Q: The target is a homing endonuclease from Caudoviricetes, possibly just one domain.

Target sequence: MIVFRIEHPNGDGVWFKRDGTSRKAFIKDFVDNDIKGWLSCCKEYSYLRKYFSKTEWSKYSNKGCVISVYSAKDVKQYYDRSKNHTHLIFHPETAKLIKQLKI

Starting antibody Fv, each chain numbered sequentially: VH: QVQLVQSGAEVKKPGASVKVSCKASGYIIEEYRMNWMRQAPGQGLEWMGWILGSVDLTTYADKFQGRVTFTLDTSISTAYMELSRLRSDDTAVYYCARIVSGGETALDYWGQGTLVTVSS VL: DVVMTQSPLSLPVTLGQPASISCRSSQSLLMNNVPPDLHWYLQKPGQSPQLLIYLVSNRFSGVPDRFSGSGSGTDFTLKISRVEAEDVGVYYCMQNFNHRITFGQGTKLEIK

Computed backbone of the complex, before any changes:
Amino acid sequence: MIVFRIEHPNGDGVWFKRDGTSRKAFIKDFVDNDIKGWLSCCKEYSYLRKYFSKTEWSKYSNKGCVISVYSAKDVKQYYDRSKNHTHLIFHPETAKLIKQLKI
Amino acid sequence: QVQLVQSGAEVKKPGASVKVSCKASGYIIEEYRMNWMRQAPGQGLEWMGWILGSVDLTTYADKFQGRVTFTLDTSISTAYMELSRLRSDDTAVYYCARIVSGGETALDYWGQGTLVTVSS
Amino acid sequence: DVVMTQSPLSLPVTLGQPASISCRSSQSLLMNNVPPDLHWYLQKPGQSPQLLIYLVSNRFSGVPDRFSGSGSGTDFTLKISRVEAEDVGVYYCMQNFNHRITFGQGTKLEIK
């Protein structure tokens, strides 16, 4: 499955670090759940574009973030009870980075 | 409102090429996967591949690999499908359709179709 | 590639009666509690296909509630509780599991 995510240059996500710990002011969902080592993603690029505001996109661009495109073998749903929201997660150990694009 | 408007019908000889256009309005064309399908007379739908402009990613169905090229002109919000080395069994209606945002992954808006006739 | 097999391929139905269309995938479309990437389309005579049901069971905007979808894994079903004249056309299932789309052969629904 092809999946899309915004990453810092070191591979950390914009919500969570690669090790699953929250970045500032976020809930530590990955630390408290049986999903340690999994990364957040979107199945569609168009969904990723609509998820963040124009201001947030400018912020990530200024931080040197990239859009990473992965071919993922292990993908599952994760329910975030604190936000009453479900998002996709994938396992990086079985995924292959296809492409990275500057924001 | 989202709309996809395709170029008009074409008649081609075997060995020629055809380039079908798909003009999008009501959304940013490069942010959504644009899929191409075809339907031979009296037959089912066949997927040809897709293009995603914003990340410069293109995928072709194996059957068409080496004969089909997808391009995008974002300045006029238009996608193109070019099929080369045409055969009589390439006679079909060709459709463009986009993928829905929000994780649904379905094709929500379709062009009206373009009939391509390849006659010997 | 994932092969989608529909049955029946021809479906004559009396107005007001129910209709059922089956779709089977050559591989499981399940992915760890994610809804299968399986969708249903109607192509009315002389028209482009239109989306009816997405992600197995969700009706697209403007689709009447007499249409319903169900299924899991490899076996999926589209049901019409009471067929109306406007329901005539060819029904396709479609999978998009790995961004490589395949369609079923189509089921032609006709009023007998």

A: All structures and binding changes here are computed predictions, not measurements.

Q: The first step is heavy L57E + light V34M. Heavy Leu57 grazes target Val69 and Lys99, and light Val34 rests against target Lys76 and Gln77. Does predicted affinity go up or down?

A: Far down, so the start remains the template. No reliable pose emerges, and neither mutation can be singled out.

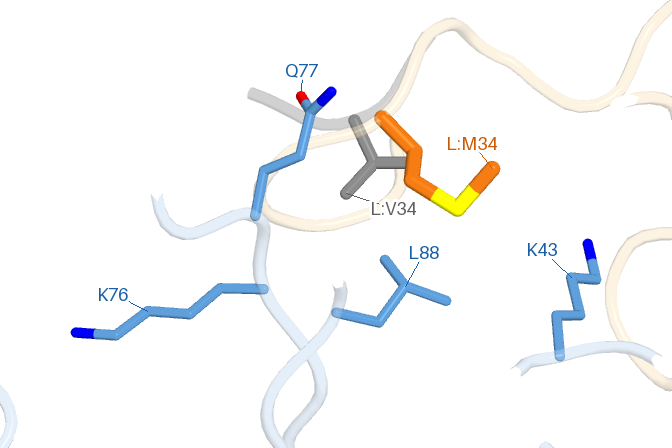
Light V34M overlaid on the template's pose near target Lys76 and Gln77, with the old side chain gray, the new orange and target residues blue. Only one of the repeated predictions is pictured each time, with dashes for its possible hydrogen bonds; a bond that most other predictions lack is treated as absent in the text.

Q: Light Asp37, in CDR-L1, forms a salt bridge with target Lys43. True or false: light D37Y strengthens predicted binding.

A: True, it improves, and this becomes the template. Light Tyr37 lies against target Lys43, while light Phe97 gains contact with target Met1 and a backbone hydrogen bond to Lys43. A ring along the lysine's hydrocarbon stem may be worth more than the charge pair.

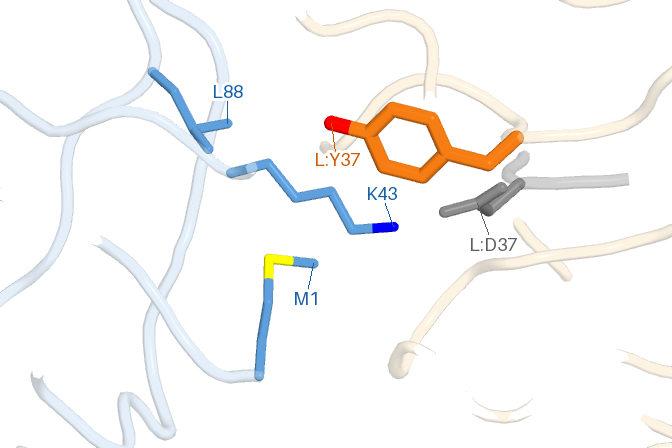
Light D37Y with target Met1, Lys43 and Leu88.

Q: Heavy Ser54, in CDR-H2, touches target Tyr45. In what direction, if any, would heavy S54V move binding?

A: The prediction stays put, as does the template. Valine also touches target Tyr45, but neighboring heavy Leu52 and Val55 lose some packing, perhaps offsetting the added hydrophobic surface.

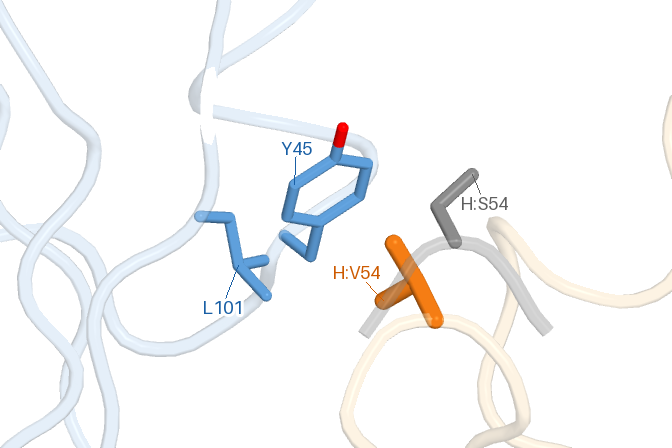
Heavy S54V with target Tyr45 and Leu101.

Q: Heavy Glu31, in CDR-H1, leans on target Tyr45 and Arg49, with a salt bridge to Arg49 and a backbone hydrogen bond to Ser46. Does heavy E31W push affinity up or down?

A: Neither, by the prediction, so it is not kept. Tryptophan loses the salt bridge but retains the packing and backbone bond, suggesting the charge is dispensable.

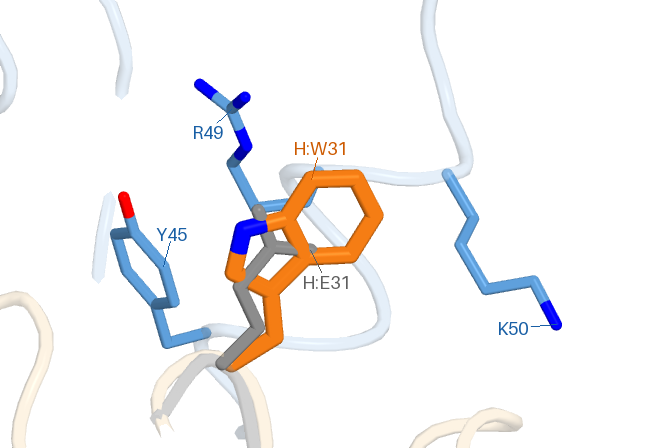
Heavy E31W with target Tyr45, Arg49 and Lys50.

Q: Light Tyr37 and His99 both touch target Lys43, and the histidine also contacts target Ile2, bonding to its backbone. True or false: light Y37D + H99D strengthens binding.

A: False; predicted binding weakens, and the template stands. Light Asp37 regains its salt bridge, while light Asp99 keeps the bond to target Ile2 and touches Met1. Losing the helpful tyrosine is a plausible cause, though this step cannot separate the mutations.

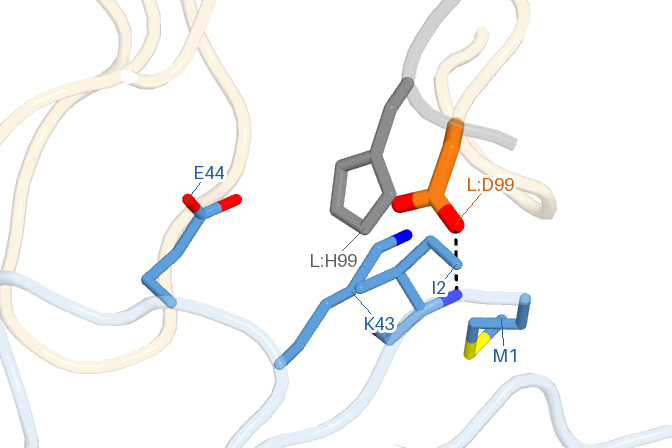
Light H99D with target Met1, Ile2, Lys43 and Glu44.

Q: Heavy Ile99 sits against target Glu44, and light Asn32 bonds to the backbone of target Lys73. Which way, if any, would heavy I99K + light N32Y move binding?

A: Sharply downward in the prediction, so both are dropped. There is no dependable pose to explain it. A buried charge or a bulky ring replacing a hydrogen bond could each be responsible.

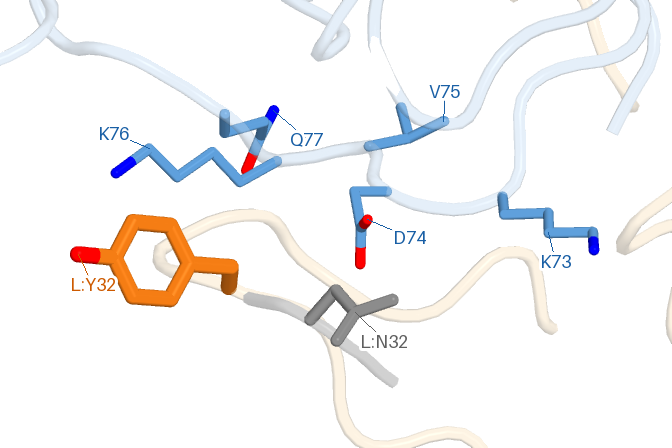
Light N32Y overlaid on the template's pose near target Lys73, Val75 and Lys76.

Q: Back to heavy Leu57, at the fringe of target Val69 and Lys99. Does heavy L57D alone push affinity up or down?

A: Predicted affinity falls steeply, and the template stays. Again the pose is uncertain. Both variants with an acid here fare badly despite nearby target Lys99, so leucine may support CDR-H2's shape; its faint contacts hardly explain the loss.

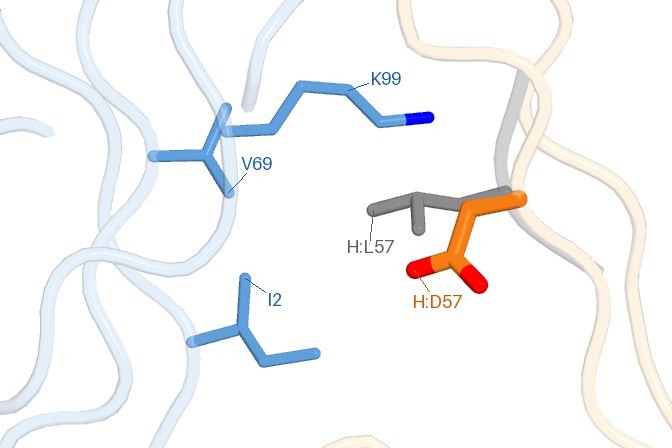
Heavy L57D overlaid on the template's pose near target Ile2, Val69 and Lys99.

Q: Heavy Thr105, in CDR-H3, rests on target Lys43 and Glu44, and light Pro35 on target Gln77. True or false: heavy T105S + light P35N strengthens binding.

A: True, modelled binding improves, and both join the template. Heavy Ser105 hydrogen-bonds to target Lys43 and Glu44, while light Asn35 only skims target Gln77. Shedding a methyl may let the hydroxyl align better, though either mutation could be responsible.

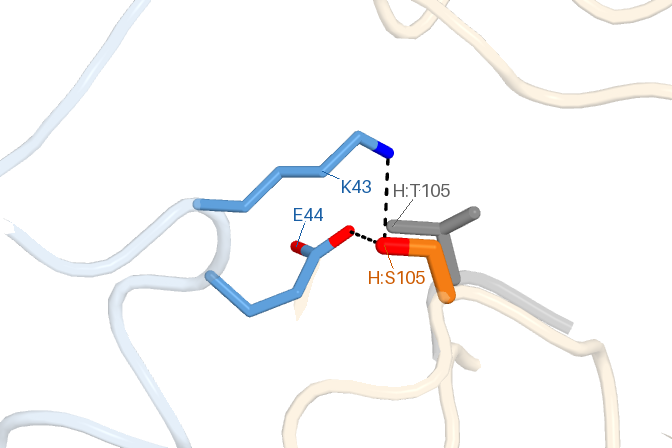
Heavy T105S with target Lys43 and Glu44.

Q: Given that serine's bonds to target Lys43 and Glu44, where would heavy S105R move binding, if anywhere?

A: Far downward, as computed, so serine stays. No convincing pose remains. Arginine is probably too long here, and its charge may repel target Lys43.

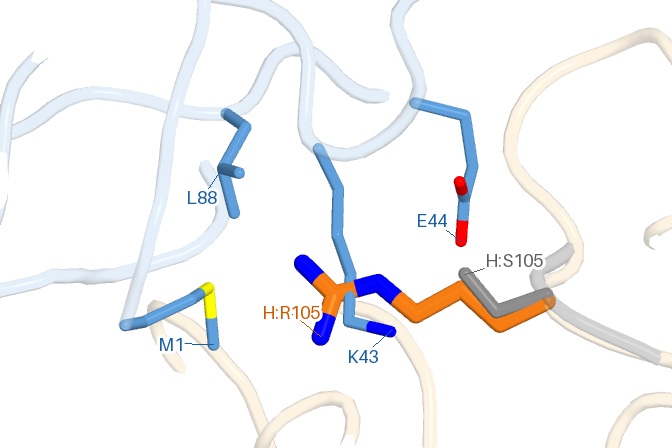
Heavy S105R overlaid on the template's pose near target Lys43 and Glu44.

Q: Heavy Leu52, in CDR-H2, nestles against target Phe4 and Tyr45. Does heavy L52D send affinity up or down?

A: Down, by a large predicted margin, and it is discarded. Aspartate scarcely reaches target Phe4, heavy Val55 loses target Tyr45 and Leu101, and heavy Glu31 loses its backbone bond. A charge against these rings likely unsettles the whole hydrophobic patch.

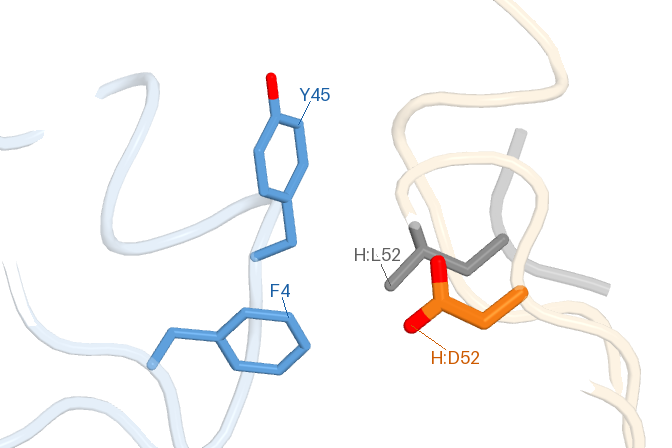
Heavy L52D with target Phe4 and Tyr45.

Q: Heavy Tyr32 lies on target Ser46, and heavy Gly102 brushes target Glu44 and Tyr47. True or false: heavy Y32G + G102K strengthens binding.

A: False; predicted binding is much weaker, and neither is kept. Heavy Gly32 has no consistent contact, heavy Lys102 meets target Tyr47, and heavy Ser101 shifts from target Lys50 to Ser46. Removing the ring or the flexible glycine may reshape the loops.

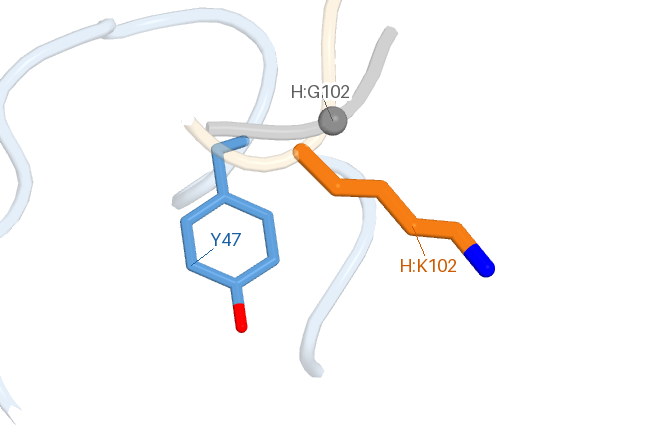
Heavy G102K with target Tyr47.

Q: Heavy Gly103 just reaches target Tyr47, and light Phe97 now only grazes target Met1 and Lys43. In what direction, if any, would heavy G103D + light F97L move binding?

A: Upward in the prediction, giving a new template. Heavy Asp103 fits against target Cys42, Lys43 and Tyr47 and hydrogen-bonds to the backbone of Lys43 and Glu44. Light Leu97 stays marginal. Carboxylates pair well with backbone amides, which suggests a reason, but the aspartate's effect is not isolated.

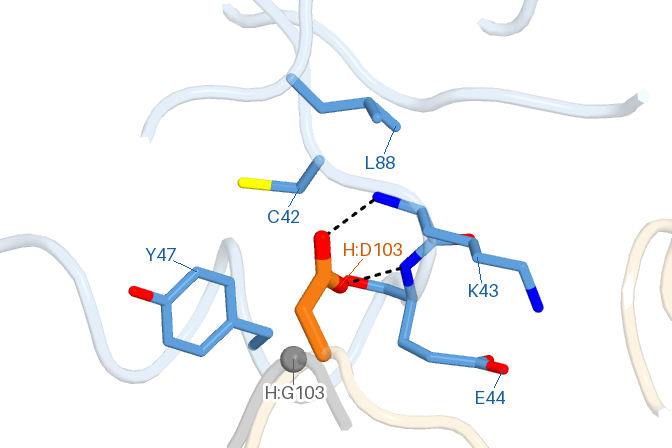
Heavy G103D with target Cys42, Lys43, Glu44 and Tyr47.

Q: Heavy Asp56 makes glancing contact with target Lys99. Does heavy D56F push affinity up or down?

A: Far down, as modelled, so aspartate stays. The variant has no trustworthy pose, and so slight a contact explains little. The CDR-H2 turn may need a small polar residue.

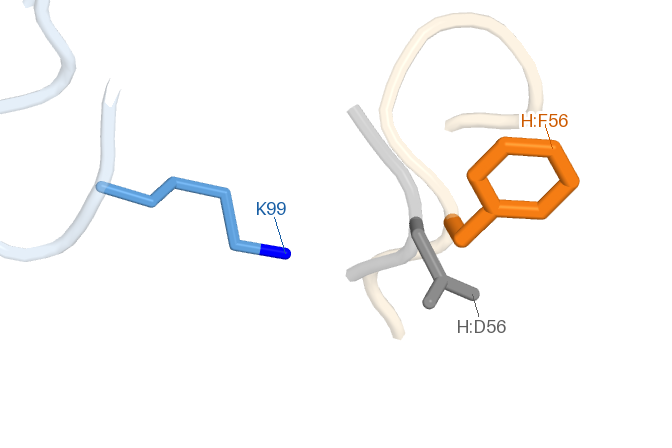
Heavy D56F overlaid on the template's pose near target Lys99.

Q: Light Asn96, in CDR-L3, bonds through its backbone to target Lys43. True or false: light N96V strengthens binding.

A: False; predicted binding is essentially unchanged, and the template holds. Valine makes the same bond, presumably because it does not depend on the side chain.

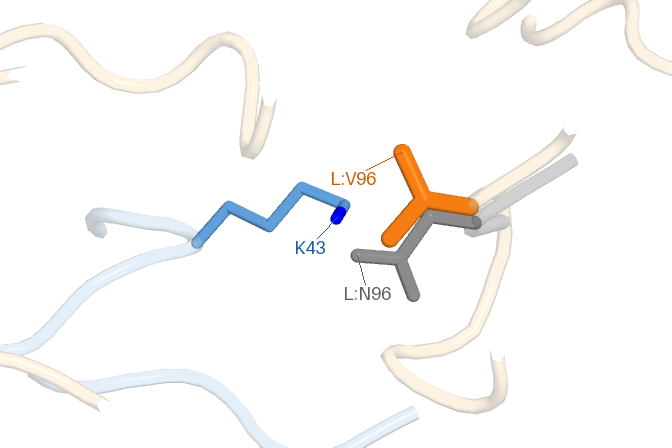
Light N96V with target Lys43.

Q: Light His99 now touches target Lys43 and bonds to Glu44 and the backbone of Ile2 and Lys43. Which way, if any, would light H99D alone move binding?

A: Neither way in the prediction, so histidine stays. Aspartate keeps the bond to target Ile2 and forms a salt bridge with Lys43, perhaps offset by repulsion from Glu44. This points to light Y37D as the cause of the earlier paired loss, although the template differs.

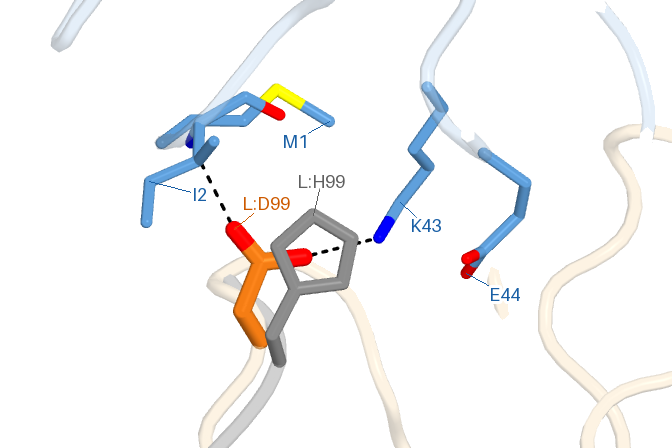
Light H99D with target Ile2, Lys43 and Glu44.

Q: Which variant ranks best overall?

A: The one with heavy G103D + T105S and light P35N + D37Y + F97L. It is predicted to bind far better than the start, with a confidently modelled interface.

Its sequence: VH: QVQLVQSGAEVKKPGASVKVSCKASGYIIEEYRMNWMRQAPGQGLEWMGWILGSVDLTTYADKFQGRVTFTLDTSISTAYMELSRLRSDDTAVYYCARIVSGDESALDYWGQGTLVTVSS VL: DVVMTQSPLSLPVTLGQPASISCRSSQSLLMNNVNPYLHWYLQKPGQSPQLLIYLVSNRFSGVPDRFSGSGSGTDFTLKISRVEAEDVGVYYCMQNLNHRITFGQGTKLEIK

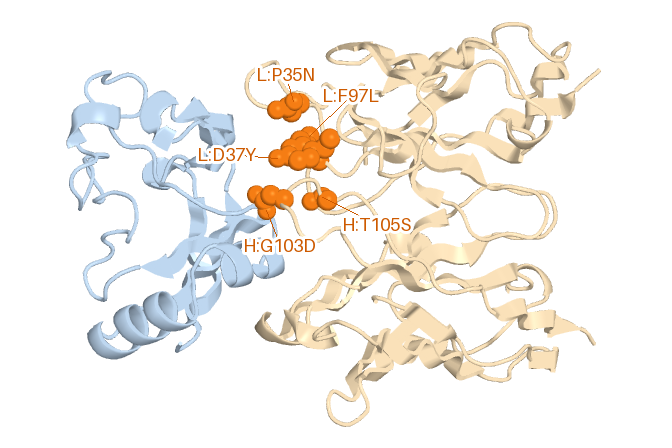
The final complex, with the target pale blue, the binder pale orange and side chains that differ from the start as orange spheres.

Q: What does this target want from a binder?

A: The predictions favor surrounding the target's Lys43 and Glu44 loop, with an aromatic ring at light 37 and small hydrogen-bonding side chains at heavy 103 and 105, though the evidence for that aspartate and serine comes from paired mutations. They also favor hydrophobic cover for target Phe4 and Tyr45, supplied by heavy Leu52 and Val55. Heavy 31 and 54 and light 96 and 99 each tolerate a substitution without gain.

They disfavor acids at heavy 52 or 57, a bulky ring at heavy 56 and arginine at heavy 105. Paired losses also suggest caution with lysine at heavy 99 or 102 and with removing heavy Tyr32.